A protein that grips RNA poses an awkward chemical problem for a binder. Its surface tends to be rich in arginine and lysine, whose charged tips need polar partners or water, while their long stems and the nonpolar residues between them can be buried. The target here was the tRNA dimethylallyltransferase of Oscillospiraceae, and the binder was a 68-residue helical miniprotein. All structures and outcomes were computed rather than measured, with each effect on binding judged from a model of the complex.

Target sequence: MSDKIKIAAVVGPTAGGKTALAIELAKRLDGEIICCDSMQIYERMMIGSAAPTEEEKQGIPHHLFGFVPIEKNFSAADYVPLARQKIEEITARGKLPILCGGTGLYLESLLYQSDYSPSVDPEIREDLNKKDGDELYEMLKELDPESAVSIHKNNKKRVVRALEITIGTGRKKSEWDALTRVKEPLYDARVAVLSYRGRETLYDRINRRVDLMLEAGLLDEVKSIDFPEGSTAGEAIGYKELRGYLNGEATLEEASEDIKQATRRYAKRQITWFKREKNALLLYVEDYDSSEDIVNKVLNYLTS

Starting binder: MEDFEELFGSESVAEKFVEQFKDFLEEGGDEEEEKDFVEYLAYQLRIHNGDPDIDSEELLEFLKRRVR

The predicted pose of the binder on its target:
Amino acid sequence: MSDKIKIAAVVGPTAGGKTALAIELAKRLDGEIICCDSMQIYERMMIGSAAPTEEEKQGIPHHLFGFVPIEKNFSAADYVPLARQKIEEITARGKLPILCGGTGLYLESLLYQSDYSPSVDPEIREDLNKKDGDELYEMLKELDPESAVSIHKNNKKRVVRALEITIGTGRKKSEWDALTRVKEPLYDARVAVLSYRGRETLYDRINRRVDLMLEAGLLDEVKSIDFPEGSTAGEAIGYKELRGYLNGEATLEEASEDIKQATRRYAKRQITWFKREKNALLLYVEDYDSSEDIVNKVLNYLTS
Amino acid sequence: MEDFEELFGSESVAEKFVEQFKDFLEEGGDEEEEKDFVEYLAYQLRIHNGDPDIDSEELLEFLKRRVR
């Protein structure tokens, strides 16, 4: 517990003020920022992802922003080892790692992901698939009876997966599952959630931000990117809708309203997601007279 | 029943999604709101797995079975 690396995280809905808060905390605590956002990782997607500009960064080192090629379907499995490496590097310099973003599954995977993921010989799955489901289920009942209780005998895929893990690792799938249910955080993590009580205030911020993105050249940014078919990046809010406009499928005003609506819906779900963040300081922006009051609240939380 | 490891990468991630869907159902919503929320969850899972082809209707069917 006392030997864990200390980290901070600033999370919450899009347009919620996370970037400014994270930068101010980095200034006060001698920290560096690590991206925790599934859009801001991509190169060339700067305006629509609301990635901080060089001016907004105010000289604070920012890591894992704008580095993934547009064509790569970048996963949490790709993110976690890179983020952990940055945490180690920043800590080795005597600085505080500060995660900033809105992607809750990135944060969850970073804090809690088990290192006990089984690696299994593909030949084992091939051999098992040659057998019928009744034979496979009898094997499962013998080798991992706990899994056999929870898996329907007719679900051959699940039966094969459980057998493959059990045979290939020498440890029952039910025992692997028990290991992954342990919810011990890997870091001494202090998580600040920046949220809103009334959605009307957040929705006004979102609508304004979309207008500002268009004024800043979001349409030109979208034109400049050739998204390959099947790219995760190409499905991001803002980019999808403006391609629809460029393809003649909607007017610009229709696309703009669709972006606003999609962003508001996305932010609503982020609020719900982060409300359940364990051991977090939950901050409602409306409860504070100024941004300095919010900063002071989080500073006290991070240093106590 | 679908293989949790293939769809979610772990049972822990699957449980988190089931919790989110249960919370949505307790808030109450019509069929259109349900589709919108499940599309949000499918999008999160596509990001998590790096797989753009995850089907929101398949995810909805899985979630409905698990909350019964």

In the starting model, the binder's second and third helices made most of the contacts. They packed against the target's L105, Y266 and W273, while acidic side chains reached for target arginines such as R265, R269 and R276. A script chose the substitutions, and each mutant was built on and compared with the current lead, initially the starting design.

The first mutant combined D23V and E27Q in the binder's second helix, where D23 had formed a salt bridge with the target's R276 and E27 another with R269. It underperformed in silico and had no reliable docked arrangement. Losing negative charge beside those arginines was a plausible cause, though the substitutions could not be judged separately.

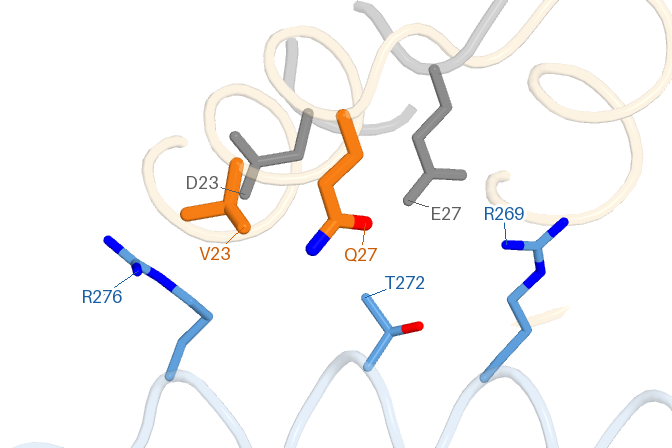
D23V and E27Q near the target's R269, T272 and R276, with old side chains in gray, new ones in orange and target residues in blue. Only one of the repeated predictions is pictured each time, with dashes for its possible hydrogen bonds; some don't hold up in repeat predictions, and the text doesn't count them.

Next came F4H, H48E and P52V. Binder F4 had only grazed the target's R158, and P52 its N73 and G230. H48, in the third helix, had packed against target A76 and L105 and shared a backbone hydrogen bond with A76. The set was predicted to be neutral. The binder shifted, with E48 lying against the target's S38 and T103 and hydrogen bonding to Y266, while binder F17 left L105 and Q44 lost its own bond to Y266. One set of contacts had apparently been traded for a comparable one, and the lead stayed.

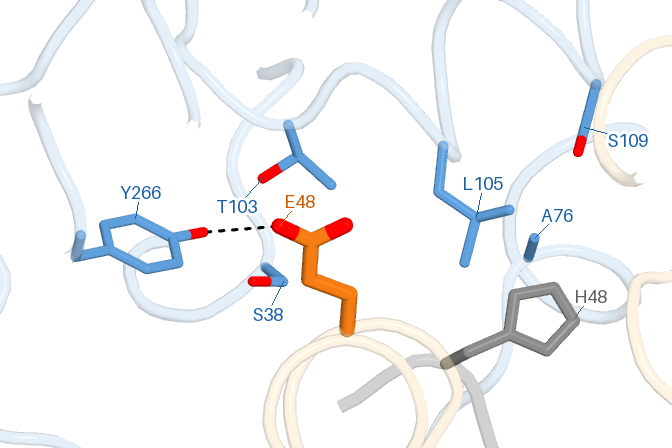
H48E with the target's S38, A76, T103, L105, S109 and Y266.

K16P, F17D and Q44A changed the middle of the binding face. K16 had paired with the target's E108 and leaned on W273, F17 had covered L105, and Q44 had hydrogen bonded to Y266. This mutant was predicted to be strongly deleterious, and the model could not place it with confidence. Each change was suspect: proline disrupts helices, aspartate is costly to bury against leucine, and alanine has no side-chain hydrogen bond to offer.

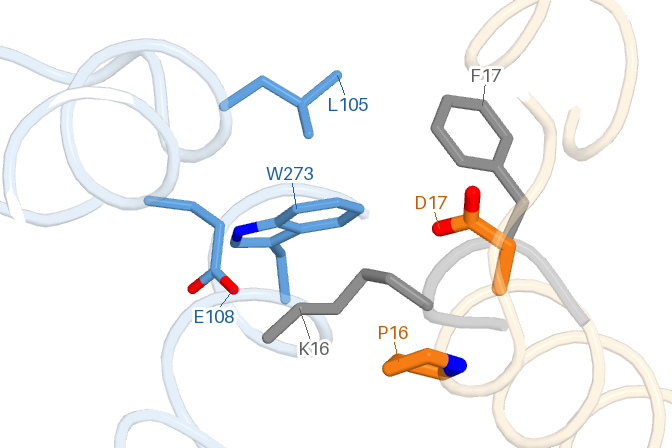
K16P and F17D laid onto the earlier pose, beside the target's L105, E108 and W273.

Another mutant carried F24E, Y40Q and I47T. Binder F24 had brushed the target's R269, Y40 had packed against Y266 and R269, and I47 against S38 and Y106. In silico it matched the current lead without displacing it. E24 formed salt bridges with the target's K268 and R269, Q40 kept touching Y266 and hydrogen bonded to R269, and T47 moved to T232. The new polar interactions may have offset the loss of contacts from binder Y43 and Q44 to Y266.

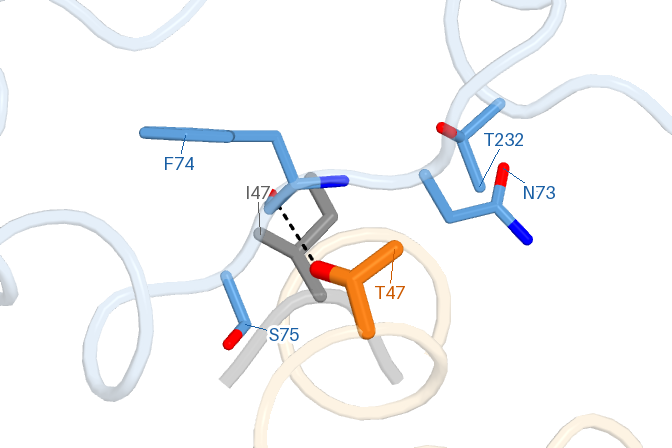
I47T, with the old binder laid onto the new pose, near the target's N73, F74, S75 and T232.

E27Y and I47V then revisited the binder's salt bridge to target R269 and its packing on S38 and Y106. The pair underperformed badly in silico, leaving no trustworthy pose. Because the similarly sized threonine had been tolerated at position 47, albeit with other changes, suspicion fell more on the loss of E27.

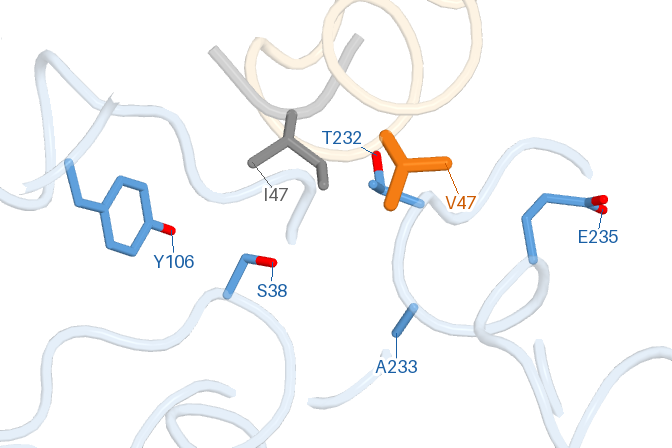
I47V laid onto the earlier pose, with the target's S38, Y106, T232, A233 and E235.

S12Y and F37Y put tyrosines into the second and third helices. S12 had scarcely reached the target's K183, whereas F37 had rested on R269. The combination was predicted to be beneficial and became the current lead. Y12 hydrogen bonded to the target's E108, and Y37 kept R269 while adding packing against T272. Tyrosine probably suited this mixed surface by offering both a ring and a polar tip, although neither substitution was tested alone.

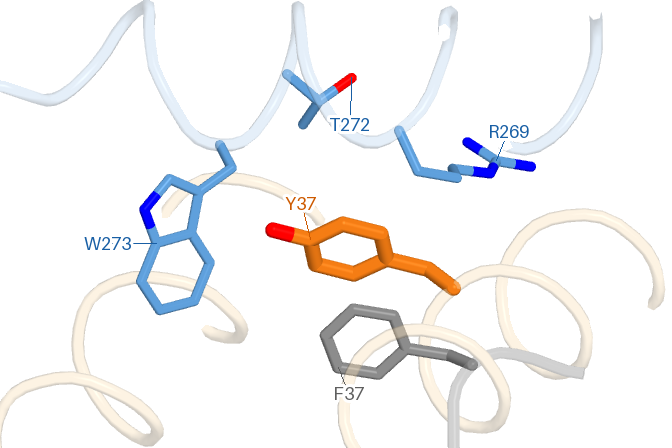
F37Y beside the target's R269, T272 and W273.

In this lead, binder D23 packed and paired with the target's R276, and E27 now formed its salt bridge with K275. Substituting them with D23Q and E27A gave a mutant that underperformed in silico. Q23 still lay against R276 and hydrogen bonded to it, but A27 made no lasting contact. Again both acids had gone together, so it remained unclear which mattered.

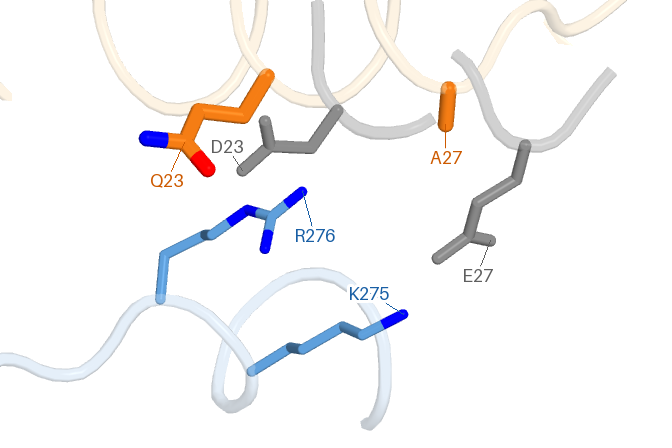
D23Q and E27A with the target's K275 and R276.

D23A, F24H and H48Y followed. Besides D23's pairing with target R276 and F24's glancing touch on R269, this set affected H48, which now contacted the target's A76, L105 and Y116 and hydrogen bonded to S109. The mutant outperformed the current lead in silico, and all three substitutions were carried forward. A23 still packed on R276, H24 remained marginal, and Y48 kept A76 and L105 but lost S109 and Y116. These contacts did not explain the gain. Still, the charge at position 23 was dispensable here, which pointed to E27 in the earlier setbacks.

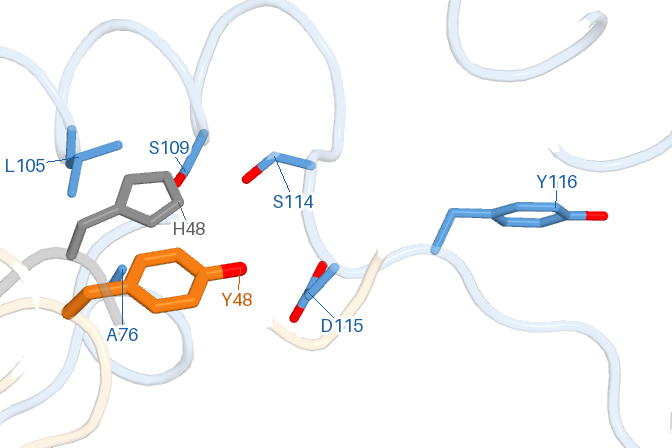
H48Y among the target's A76, L105, S109, S114, D115 and Y116.

A23R and Y40L altered the alanine resting on target R276 and the tyrosine nestled among Y266, R269, Q270 and W273. The predicted effect was severely deleterious. L40 touched the same neighbors, but R23 sat near the target's like-charged K278. The binder shifted, and its Y12 and K16 lost their polar links to target E108. Charge repulsion was a likely contributor, and leucine may also have fitted less well than a flat ring.

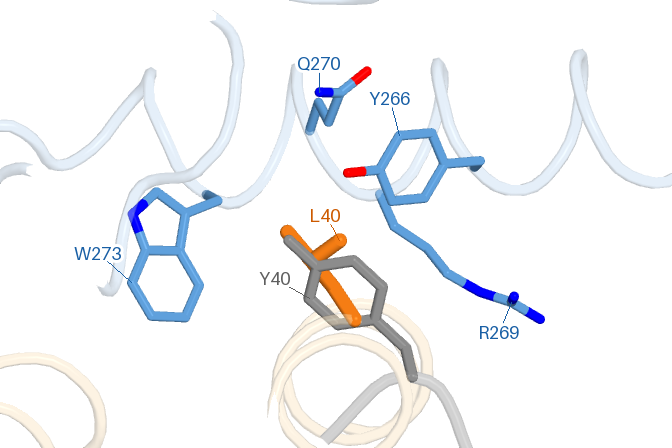
Y40L with the target's Y266, R269, Q270 and W273.

S10G changed a binder loop residue with no persistent target contact, and came with F17A, at the residue covering target L105. This mutant underperformed by a wide margin in silico. A17 barely reached the target's W273, binder Y40 and L41 lost their packing on that tryptophan, and Y12 lost its bond to E108. Removing the ring probably hollowed out the nonpolar center of the interface, though glycine could also have loosened the loop.

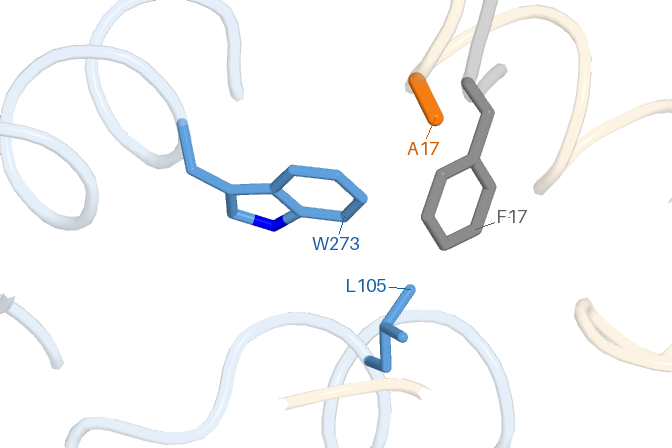
F17A near the target's L105 and W273.

Position 17 changed again in a mutant combining E6S, F17M and Y48H. E6 had no regular partner, F17 packed on target L105, and Y48 contacted A76 and L105. Together they were predicted to be neutral and were not kept. M17 preserved the packing on L105, suggesting that nonpolar bulk mattered more than aromaticity there. H48 regained its hydrogen bond to target S109, and the unchanged outcome cast doubt on Y48 as the sole source of the earlier gain.

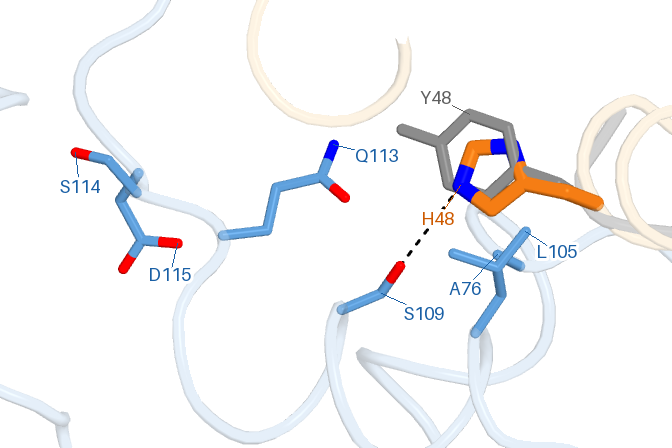
Y48H with the target's A76, L105, S109, Q113, S114 and D115.

G9K, Y40F and V67I came next. Neither G9, in a loop, nor V67, in the fourth helix, had engaged the target, while Y40 sat among its Y266, R269, Q270 and W273. This mutant outperformed the current lead in silico and replaced it. F40 kept all those neighbors without the hydroxyl, I67 made no steady contact, and K9 packed against target Y116. The binder's N-terminal end also gained contacts, with M1 making a backbone hydrogen bond to target K157 and E6 pairing with R125 and R161. That wider footprint may have explained the improvement, but no single substitution could claim it.

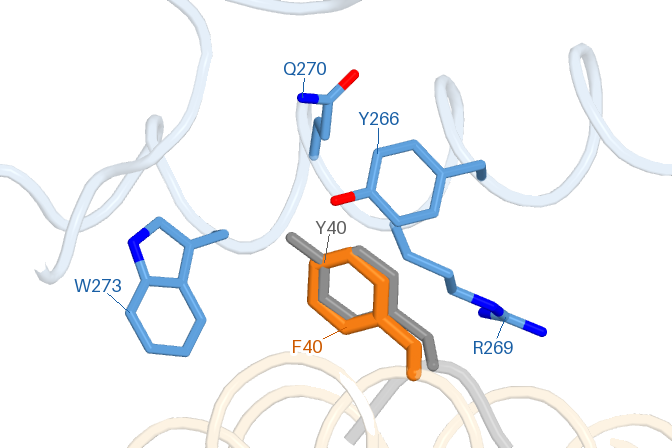
Y40F beside the target's Y266, R269, Q270 and W273.

E6P, E27N and L41E touched three different helices. E6 had those new salt bridges to target R125 and R161, E27 now hydrogen bonded to T272, and L41 packed on W273. The set was predicted to be strongly deleterious. None of the replacements held a target contact, the pose moved, and binder M1, E5 and S10 lost contacts too. Proline may have disturbed the first helix, while glutamate was a poor match for a site against tryptophan.

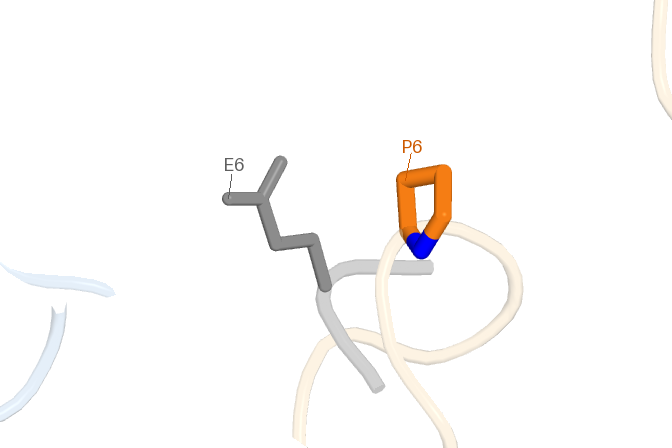
E6P, with the old binder laid onto the new pose and no target residue close enough to draw.

In the mutant with E5R, E19Y and Y48I, the outgoing E5 had paired with target R158, E19 had skimmed R276 and K278, and Y48 had contacted A76 and L105. It underperformed heavily in silico. Y19 packed on R276 and K278, and I48 retained the contacts of Y48. R5, however, found no partner, and binder M1 and E6 lost contacts with target K157, R125 and R161. Reversing a charge beside this basic patch was the likeliest explanation.

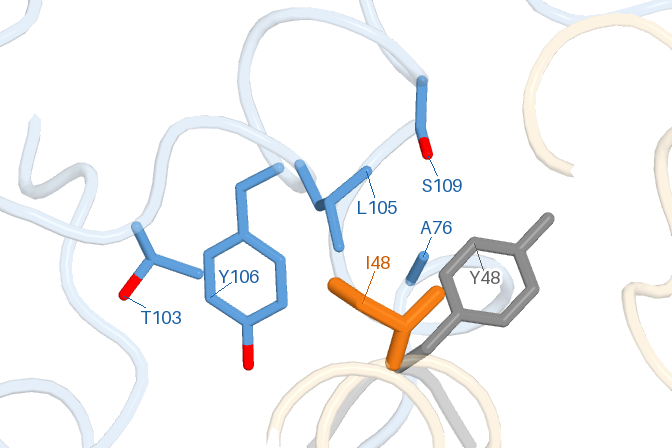
Y48I with the target's A76, T103, L105, Y106 and S109.

E15N and R65D changed a second-helix glutamate paired with target R181 and a fourth-helix arginine that hardly touched N155. The prediction was neutral, so the lead stood. D65 hydrogen bonded to N155 and binder Y12 gained packing on E108 and R181, but both position 15 and binder E11 lost their salt bridges to R181. The gains and losses seemed to cancel.

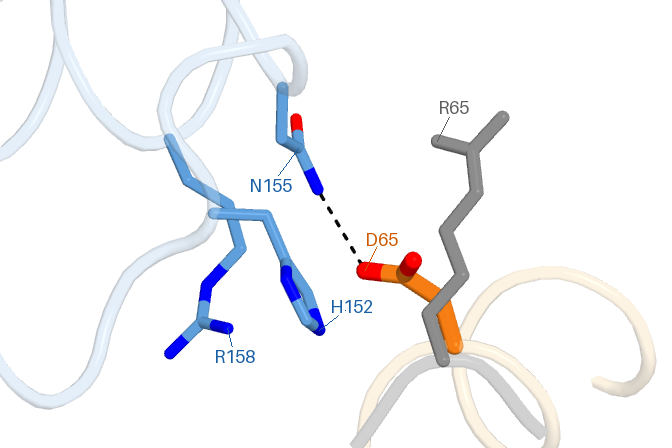
R65D near the target's H152, N155 and R158.

The best design overall therefore carried G9K, S12Y, D23A, F24H, F37Y, Y40F, H48Y and V67I. It far outperformed the starting design in silico, with a confidently predicted interface.

Final binder: MEDFEELFKSEYVAEKFVEQFKAHLEEGGDEEEEKDYVEFLAYQLRIYNGDPDIDSEELLEFLKRRIR

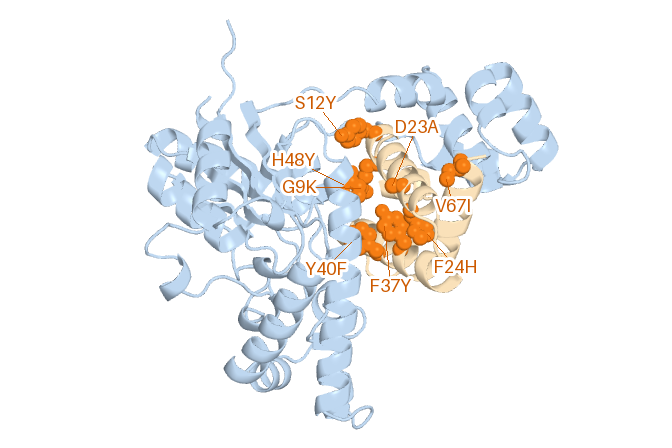
The final complex, with the target in pale blue, the binder in pale orange and side chains that differ from the start as orange spheres.

The predictions favored a nonpolar center with a largely acidic rim, although every lesson came from substitutions made in groups. At the center, they favored a large nonpolar side chain at binder position 17 over target L105, leucine at 41 against W273, and aromatic rings at 37 and 40 along the target helix bearing Y266, R269 and W273. Binder K16 and Y12 supplied polar partners for target E108. Position 48 kept its backbone bond to target A76 with either histidine or tyrosine.

Around the rim, the models favored glutamates at binder positions 5 and 6 facing target R158, R125 and R161, and at 27, where every mutant that replaced it fared worse. Alanine sufficed at 23. The changes to avoid, on these predictions, were arginine at 5 or 23 beside the target's positive charges, a small or acidic residue at 17, an acid at 41, and proline within the contacting helices.